Swapping side chains on a three-helix minibinder against a DUF2726 domain-containing protein

The target is the DUF2726 domain-containing protein from Enterobacteriaceae.

Target sequence: MDTKLRQLMSDEELEFFSHLTRLCPEGMIPLARIKLTEFVFPLAEYGTDLFYHDFKELNKLTVPFLIYSFKKKKPVCVIYYLKDNKVGFNDSLESWLENCQISLFKIESPKDLYLNEDFLSVLEGE

Starting binder, a minibinder and the first template: SEELEEEIEMAIENVSEEDLEKMMREMMQAIREAIKAGAPEEEIDQLLEELAAFIKVVRRLRRRRRRRRRRRQ

Computed backbone of the complex, before any changes:
């Protein structure tokens, strides 16, 4: 099987990611394209029908960007970059993340990251 | 740049937490006004770099102030 390289992020996404990197403090790192079930699980008991039903729903999602904290050993926020509204989004995601104490931010422009006090506050890490 | 961070650190070393938050909001407002006025992208990028440097220095200052408070007890 012959293979070729495919660009992981568009140039626009790479620019957005660079702003996340600039704003992250020491001890935090931005990550891209992380499947939701890598860090969010159903509360339902493992092995039950409810667990597998809920897991199927969660497993449909890959989050585009998150900020990971090494001190807390978890993501502190998930970021959707919504320049043209083409990104797949689930209306329940904010609630699922809130149950895990993970903030959700919807950002239309890289400049808005610098102007979002709630986002900057999450990166203070106190 | 390191020179910019050193200048900021000297300027804010004794500034209260309340005034640091006010300064940050004023810098954000200056960026909003520059965007609204249609300032050149290079000018906006410069303002973003200055704000990022300010945030970085404030994080260091807050860590130092927390360490000083813990040592008192």
């Amino acid at each position: 099987m012959d293979t070729k390289l495919r660009q992981l992020m568009s140039d626009e996404e790479l620019e957005f990611f660079s702003h996340l990197t600039r704003l992250c403090p020491e001890g935090m790192i931005p990550l891209a394209r992380i499947k939701l079930t890598e860090f969010v699980f159903p509360l339902a008991e493992y092995g039950t029908d409810l667990f597998y039903h809920d897991f199927k729903e969660l497993n449909k999602l890959t989050v585009p960007f998150l900020i990971y904290s090494f001190k807390k050993k978890k993501p502190v926020c998930v970021i959707y970059y919504l320049k043209d509204n083409k990104v797949g989004f689930n209306d329940s995601l904010e609630s699922w993340l809130e149950n895990c104490q993970i903030s959700l931010f919807k950002i239309e422009s890289p400049k808005d990251l610098y102007l979002n006090e709630d986002f900057l506050s999450v990166l203070e890490g106190e | 740049s390191e020179e910019l961070e050193e200048e900021i650190e000297m300027a804010i070393e004794n500034v209260s937490e309340e005034d640091l938050e006010k300064m940050m909001r004023e810098m954000m407002q200056a960026i909003r006004e520059a965007i609204k006025a249609g300032a050149p992208e290079e000018e906006i990028d410069q303002l973003l770099e200055e704000l990022a440097a300010f945030i970085k220095v404030v994080r260091r200052l807050r860590r130092r102030r927390r360490r000083r408070r813990r040592r008192r007890q």

Every structure and every outcome described here was computed, not measured in a laboratory.

The first candidate carried Arg32→Ala + Glu49→Val + Leu51→Ile. It ranked lower than the starting design, which stayed the template. Arg32, on the binder's second helix, had lain against the target's Leu115, and Ala32 made no steady contact. On the third helix, Ile51 still packed on the target's Tyr114, and residue 49 remained only marginally in touch with the target's Arg22. Binder Asp45 gained a salt bridge with Arg22, yet the ranking still fell. The short Ala32 probably gave up useful surface, though the three swaps were not separated.

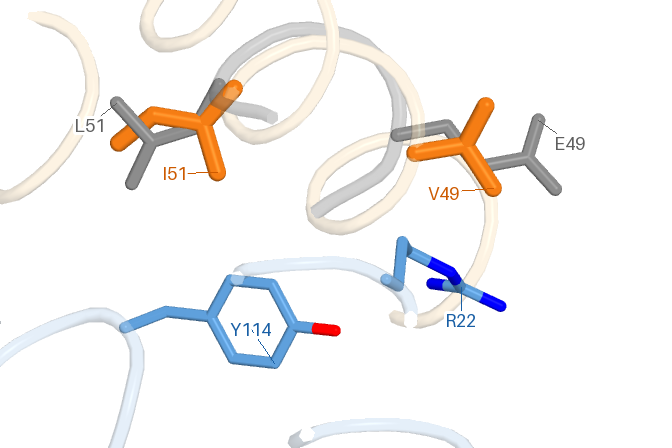
Leu51→Ile and Glu49→Val, with the old side chains in gray, the new ones in orange and the target's Arg22 and Tyr114 in blue. Each close-up shows one of several predicted models, with close polar atoms joined by dashes; the text counts only contacts that most of the models share.

The next candidate combined Ile31→Thr + Glu49→Ser + Ala52→Lys. The predicted effect was strongly negative, and the template was kept. In the template, Ile31 packed on the target's Leu115 from helix 2, while Ala52 sat against Arg22 from helix 3 and Glu49 lay at the edge of that same arginine. The model found no trustworthy placement for the altered binder, so its new contacts cannot be read. One likely problem is Lys52, which would bring a positive charge towards the positive Arg22, but the other two swaps may share the blame.

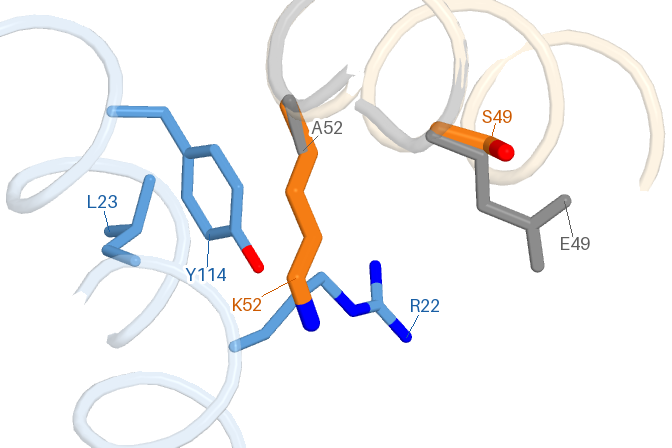
Ala52→Lys and Glu49→Ser laid onto the earlier design's pose, with the target's Arg22, Leu23 and Tyr114.

Arg59→Gln was tried alone, on helix 3. This swap was predicted to be very harmful, and Arg59 stayed. The arginine side chain had hydrogen-bonded to the backbone of the target's Leu23 and packed on Pro25. Gln59 kept the packing on Pro25 but hydrogen-bonded to the backbone of Leu123 instead. Glutamine is smaller than arginine and probably covered less of the target here, although the contacts alone do not account for so large a drop.

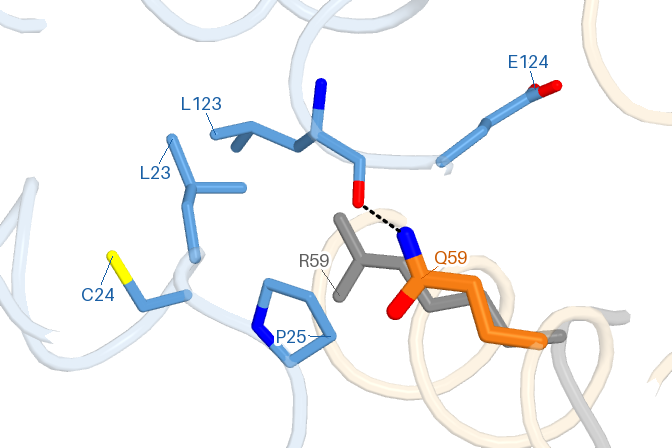
Arg59→Gln, with the target's Leu23, Cys24, Pro25, Leu123 and Glu124.

Arg66→Gln, further along helix 3, was also a single swap. Computed binding was essentially unchanged, and the template was not replaced. Arg66 had formed a salt bridge with the target's Glu126, which the uncharged Gln66 lost without finding a steady contact of its own. Elsewhere, binder Asp45 picked up a salt bridge with the target's Arg22. The bridge to Glu126 was probably worth little by itself, or its loss was offset by the new one.

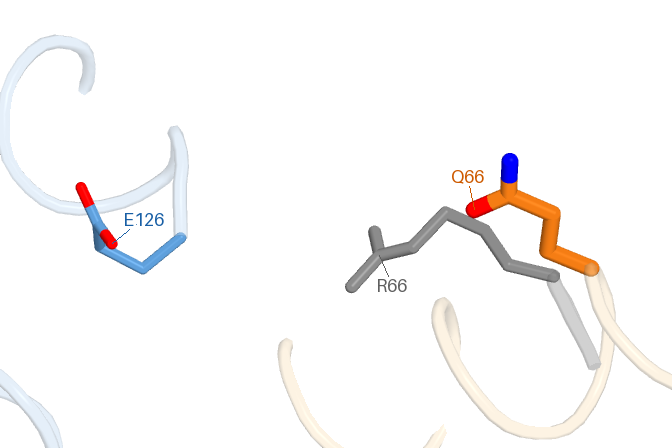
Arg66→Gln, with the target's Glu126.

The single swap Leu48→Met came in the middle of helix 3. It ranked higher, and Met48 was carried forward in a new template. Leu48 had packed on the target's Tyr114 alone; Met48 packed on both Tyr114 and Lys111. Methionine's longer, flexible and still largely nonpolar side chain probably let it cover more of the target from the same position.

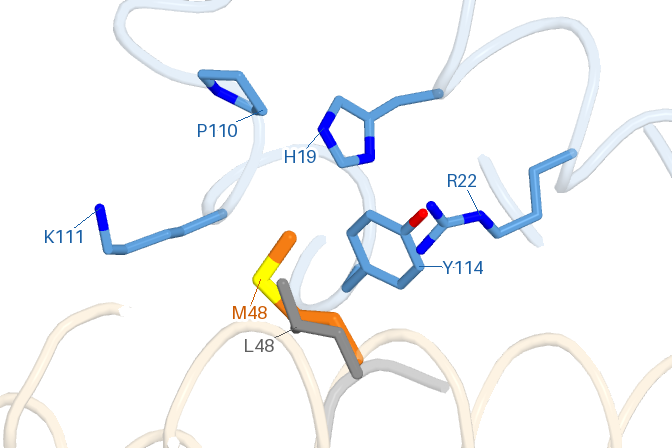
Leu48→Met, with the target's His19, Arg22, Pro110, Lys111 and Tyr114.

On helix 2, Met28→Lys was tested alone in this new template. It was expected to reduce affinity, so Met28 remained. The methionine had packed on the target's Leu115 and Glu117. Lys28 kept both contacts and added a salt bridge with Glu117, while binder Arg59 gained packing on Leu123. On paper this looks like a gain, and the contacts do not explain why the candidate fell behind.

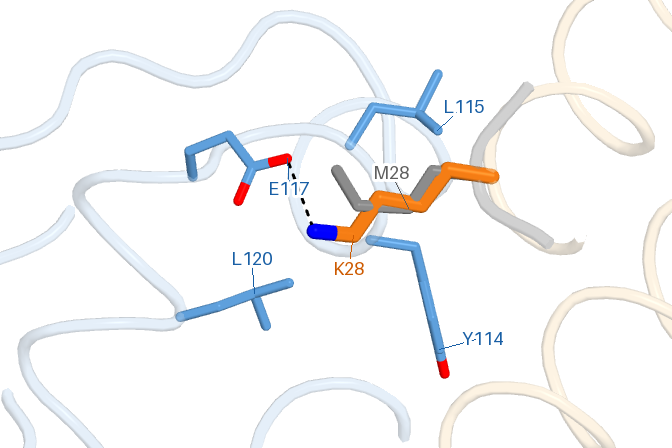
Met28→Lys, with the target's Tyr114, Leu115, Glu117 and Leu120.

Another candidate joined Arg32→Leu + Met48→Gln + Ile55→Leu. It ranked far lower, and none of the three was kept. Leu32 still packed on the target's Leu115, and Leu55 still packed on Leu120. Gln48 held on to Tyr114 but lost Lys111. Binder Asp45, Arg59 and Arg66 gained contacts with Arg22, Leu123 and Glu126 respectively, without rescuing the result. The polar glutamine was probably a poorer packing partner than methionine, but the combination does not prove that position 48 was decisive.

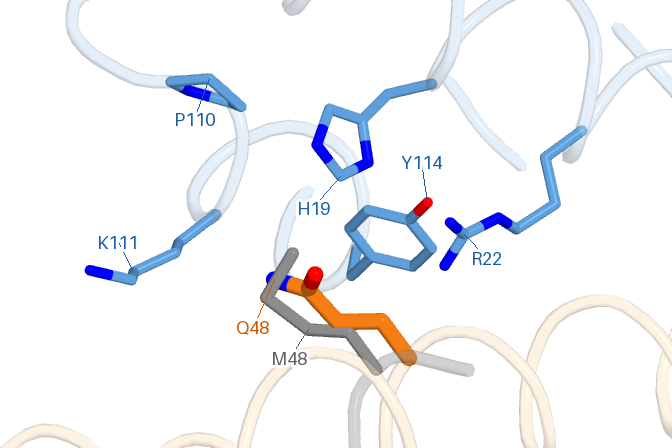
Met48→Gln, with the target's His19, Arg22, Pro110, Lys111 and Tyr114.

Met28→Arg + Arg59→Trp + Leu61→Gln followed as a set. Computed binding went up by a large margin, and all three swaps entered the template alongside Met48. Arg28 kept the packing on the target's Leu115 and Glu117 and added a salt bridge with Glu117. Trp59 gave up the hydrogen bond to Leu23 but packed on Pro25, Leu120, Leu123 and Glu124. Residue 61 had no steady target contact before or after. Around them, Asp45 formed a salt bridge with Arg22, Glu49 packed on Arg22, and Lys56 packed on Pro25. The broad aromatic face of Trp59 is a plausible contributor, but the gain belongs to the set.

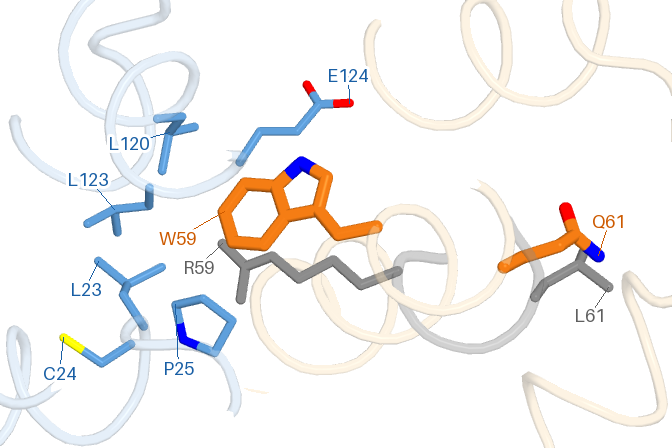
Arg59→Trp and Leu61→Gln, with the target's Leu23, Cys24, Pro25, Leu120, Leu123 and Glu124.

Against that template came Ile35→Gln + Asp45→Gln + Lys56→Trp. The group was predicted to be very harmful, and it was dropped. Gln35 still packed on the target's Lys111. Gln45 lost the salt bridge with Arg22 and was left only loosely near Glu15 and His19, though binder Glu49 took up a bridge to Arg22. Trp56 kept a hydrogen bond to the backbone of Arg22, but its packing moved from Pro25 to Cys24. Met48 gained packing on Pro110 and Arg62 on Glu124, whereas Ile44 lost Lys111. The bulky Trp56 may have disturbed its surroundings, but the cause cannot be assigned to one swap.

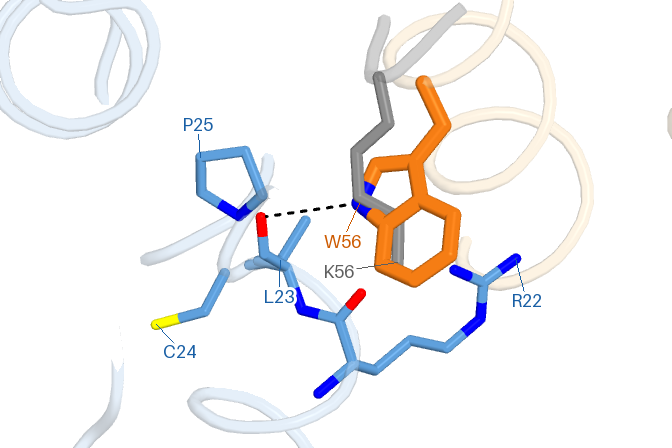
Lys56→Trp, with the target's Arg22, Leu23, Cys24 and Pro25.

Arg28→Leu isolated the residue on helix 2. The candidate ranked lower, and Arg28 was retained. Leu28 still packed on the target's Leu115 and Glu117, but the salt bridge with Glu117 was gone from this position; binder Arg32 formed one instead. An uncharged side chain cannot answer the acid as arginine does, which probably explains the loss, even with Arg32 stepping in.

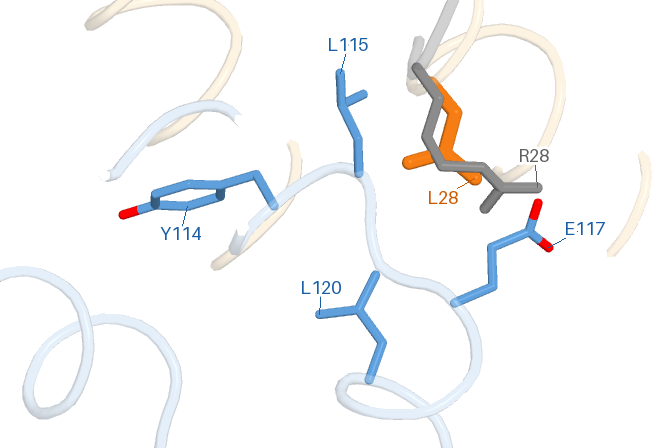
Arg28→Leu, with the target's Tyr114, Leu115, Glu117 and Leu120.

Met48→Phe + Lys56→Arg + Trp59→Val altered three contact residues of helix 3 together. The predicted effect was severely negative, and the template stood. Before the change, Met48 packed on the target's Lys111 and Tyr114, Lys56 hydrogen-bonded to the backbone of Arg22 and packed on Pro25, and Trp59 covered Pro25, Leu120, Leu123 and Glu124. The altered binder could not be placed reliably. Valine is far smaller than tryptophan and would probably leave much of that last patch uncovered, though its share of the damage is unknown.

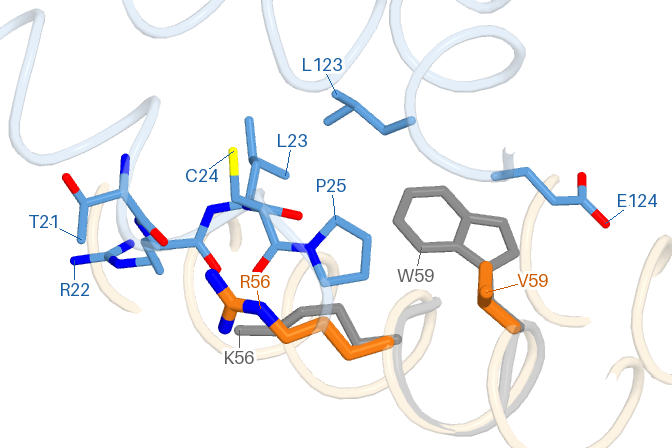
Trp59→Val and Lys56→Arg laid onto the earlier design's pose, with the target's Thr21, Arg22, Leu23, Cys24, Pro25, Leu123 and Glu124.

Leu51→Pro was made alone, in the middle of helix 3. It ranked far lower and was not adopted. Leu51 had packed on the target's Tyr114, and with Pro51 the model no longer gave a dependable binding arrangement. Proline disfavors the interior of a helix, so the swap probably disrupted the very segment that carries most of the binder's contacts.

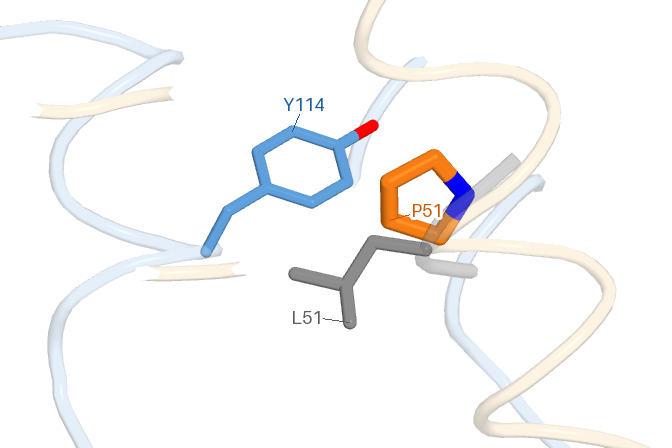
Leu51→Pro, with the target's Tyr114.

Arg62→Gln + Arg66→Ala + Arg70→Tyr removed three positive charges near the end of helix 3. Together they were expected to reduce affinity, and the arginines stayed. Arg62 had bridged the target's Glu124, while Arg66 and Arg70 had both bridged Glu126, the latter despite lying near the like-charged Lys71. Gln62 kept only a faint contact with Glu124, and Ala66 and Tyr70 made no steady contact. Losing several charge pairs at once probably cost more than the loss of Arg66's bridge alone, which had been tolerated in an earlier template.

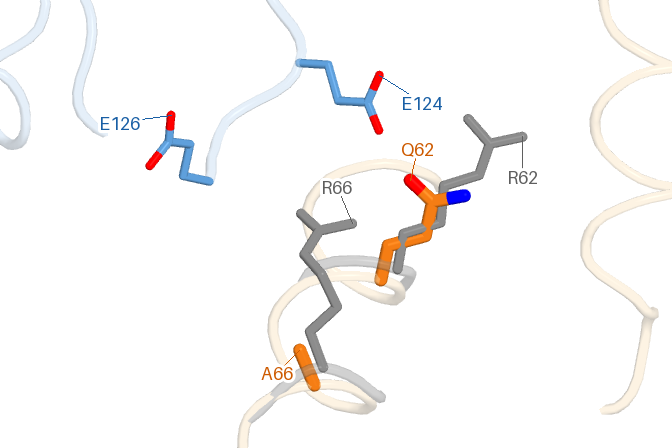
Arg62→Gln and Arg66→Ala, with the target's Glu124 and Glu126.

Arg28→Lys returned to helix 2 with a swap that preserved charge. It was predicted to be harmless, with no clear change in rank, and Arg28 stayed in the template. Lys28 kept the salt bridge with the target's Glu117 and the packing on Leu115, losing only the packing on Glu117. A positive charge is probably the main requirement here in this template, though lysine had ranked below methionine in the earlier one.

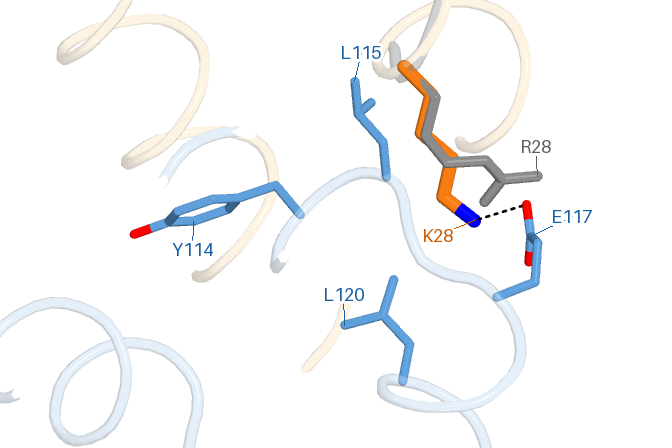
Arg28→Lys, with the target's Tyr114, Leu115, Glu117 and Leu120.

Arg28→His + Lys56→Arg + Arg66→His were tried together. Computed binding went down sharply, and the template was unchanged. The residues replaced had bridged the target's Glu117, contacted Arg22 and Pro25, and bridged Glu126, respectively. No reliable pose emerged for the candidate. Histidine is shorter than arginine and often uncharged, so it was probably a weaker partner for the two glutamates, but the effect of Arg56 cannot be separated.

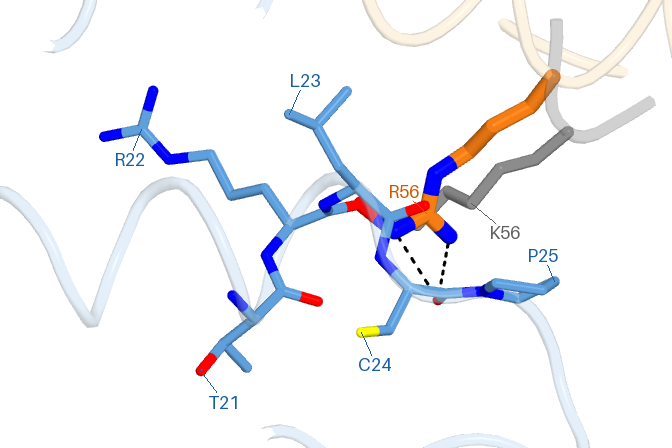
Lys56→Arg, with the target's Thr21, Arg22, Leu23, Cys24 and Pro25.

Met48→Pro + Glu49→Phe + Leu51→Glu rebuilt the centre of helix 3. The candidate ranked far lower and was set aside. Met48 had packed on the target's Lys111 and Tyr114, Glu49 on Arg22, and Leu51 on Tyr114; afterwards, the predicted placement was too uncertain to interpret. Proline inside the helix is again a likely fault, although Phe49 also removed a negative charge beside Arg22 and Glu51 put a charge where a nonpolar side chain had packed.

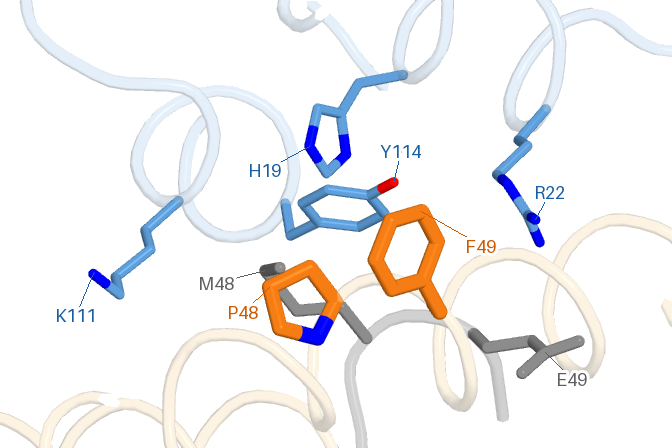
Met48→Pro and Glu49→Phe, with the target's His19, Arg22, Lys111 and Tyr114.

Ile31→Trp + Ile44→Ala + Arg70→Leu mixed one enlargement with two reductions. It was predicted to be strongly harmful, leaving the template in place. Trp31 kept the target's Leu115 and added Lys111, but Ala44 lost its contact with Lys111 and Leu70 lost the bridge to Glu126. Binder Glu41 came close to the like-charged Glu15, and Lys56 no longer packed on Pro25, while Met48 reached His19. The large Trp31 may have shifted the helices, outweighing its own extra contact; the swaps were not tested apart.

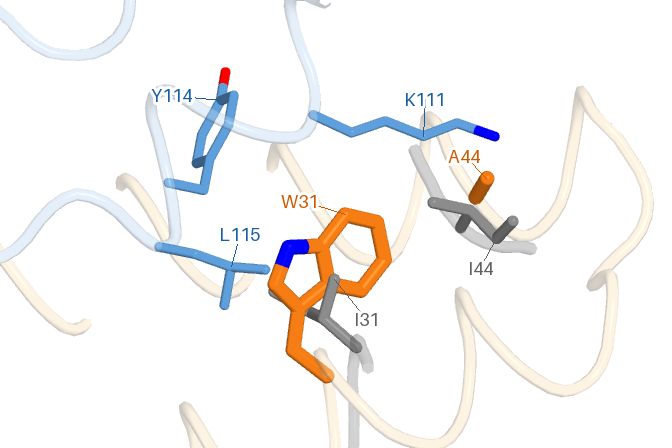
Ile31→Trp and Ile44→Ala, with the target's Lys111, Tyr114 and Leu115.

Arg28→Met + Ile44→Thr + Glu49→Asp made three more modest changes. The set ranked lower and was not carried forward. Met28 still packed on the target's Leu115 and Glu117 but lost the salt bridge with Glu117. Thr44 continued to pack on Lys111, and Asp49 both packed on Arg22 and formed a salt bridge with it. The missing charge at position 28 probably weighed against the candidate, in line with Arg28→Leu, though Thr44 may also have contributed.

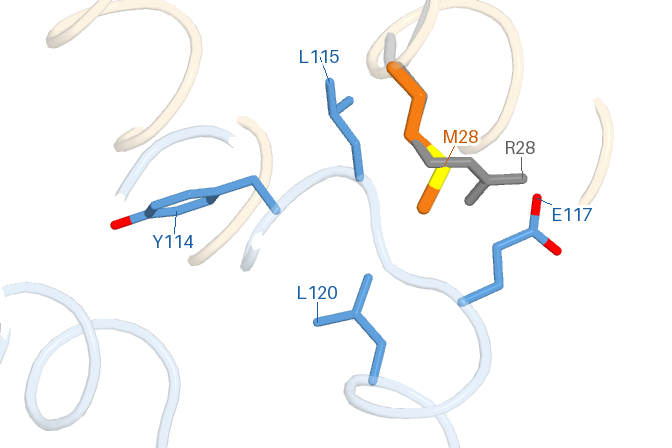
Arg28→Met, with the target's Tyr114, Leu115, Glu117 and Leu120.

Arg68→Ala tested a helix 3 residue on its own. Its rank was about the same, and the template did not change. Neither Arg68 nor Ala68 made a steady contact with the target. Binder Arg62 gained packing on Glu124, and Arg70 no longer sat close to Lys71, but these shifts brought no clear benefit. The side chain at 68 probably points away from anything that matters for binding.

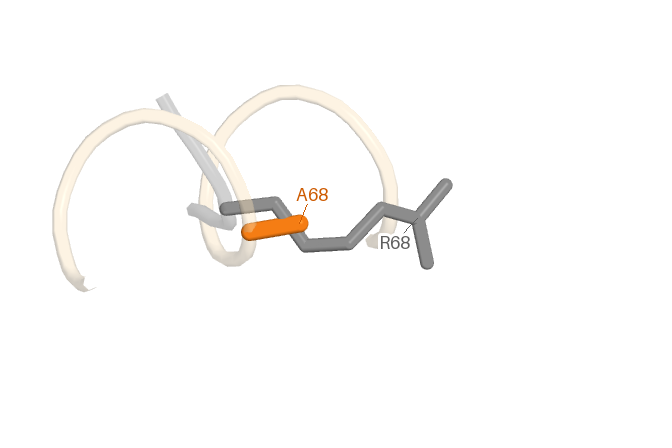
Arg68→Ala, with no target residue close enough to be drawn.

The best design overall was therefore the template carrying Met28→Arg, Leu48→Met, Arg59→Trp and Leu61→Gln, predicted to be far better than the starting binder.

Final binder: SEELEEEIEMAIENVSEEDLEKMMREMRQAIREAIKAGAPEEEIDQLMEELAAFIKVVWRQRRRRRRRRRRRQ

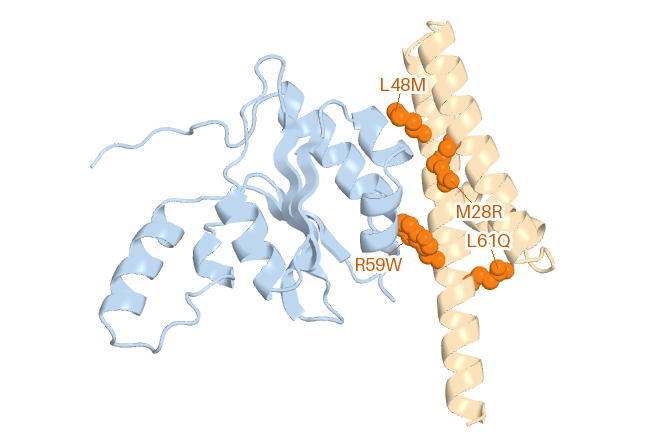
The whole final complex, with the target in pale blue, the binder in pale orange and the side chains that differ from the start as orange spheres.

The predictions favor a binder that lays two helices on this target and matches its mix of greasy and charged patches. Helix 3 carries most of the interface. Position 48 favors a long, flexible, nonpolar side chain over Tyr114 and Lys111: methionine beat leucine in a direct test. Position 51 packs on Tyr114 and should stay nonpolar and helix-friendly; proline there was strongly disfavored. At position 59, glutamine was clearly worse than arginine, and the large gain came in a set containing tryptophan, which suits the patch of Pro25, Leu120, Leu123 and Glu124.

Charge should be matched to its surroundings. Near the target's Arg22, acidic residues at 45 and 49 look suitable, and added positive charge looks risky. Opposite Glu117, position 28 favors arginine or lysine over leucine in the final template, though lysine's earlier setback shows that context matters. Arginines at 62, 66 and 70 face Glu124 and Glu126; losing the charge at 66 alone was tolerated, but removing all three was not. Position 68 appears free to vary.

On helix 2, nonpolar residues at 31 and 35 and the long Arg32 fit Leu115 and Lys111, but their replacements were tested only in groups, so their individual worth remains uncertain. The same caution applies to 44, 52, 55 and 56. Above all, the predictions advise against proline within helix 3 and against shrinking the side chain that covers the patch around Pro25 and Leu123.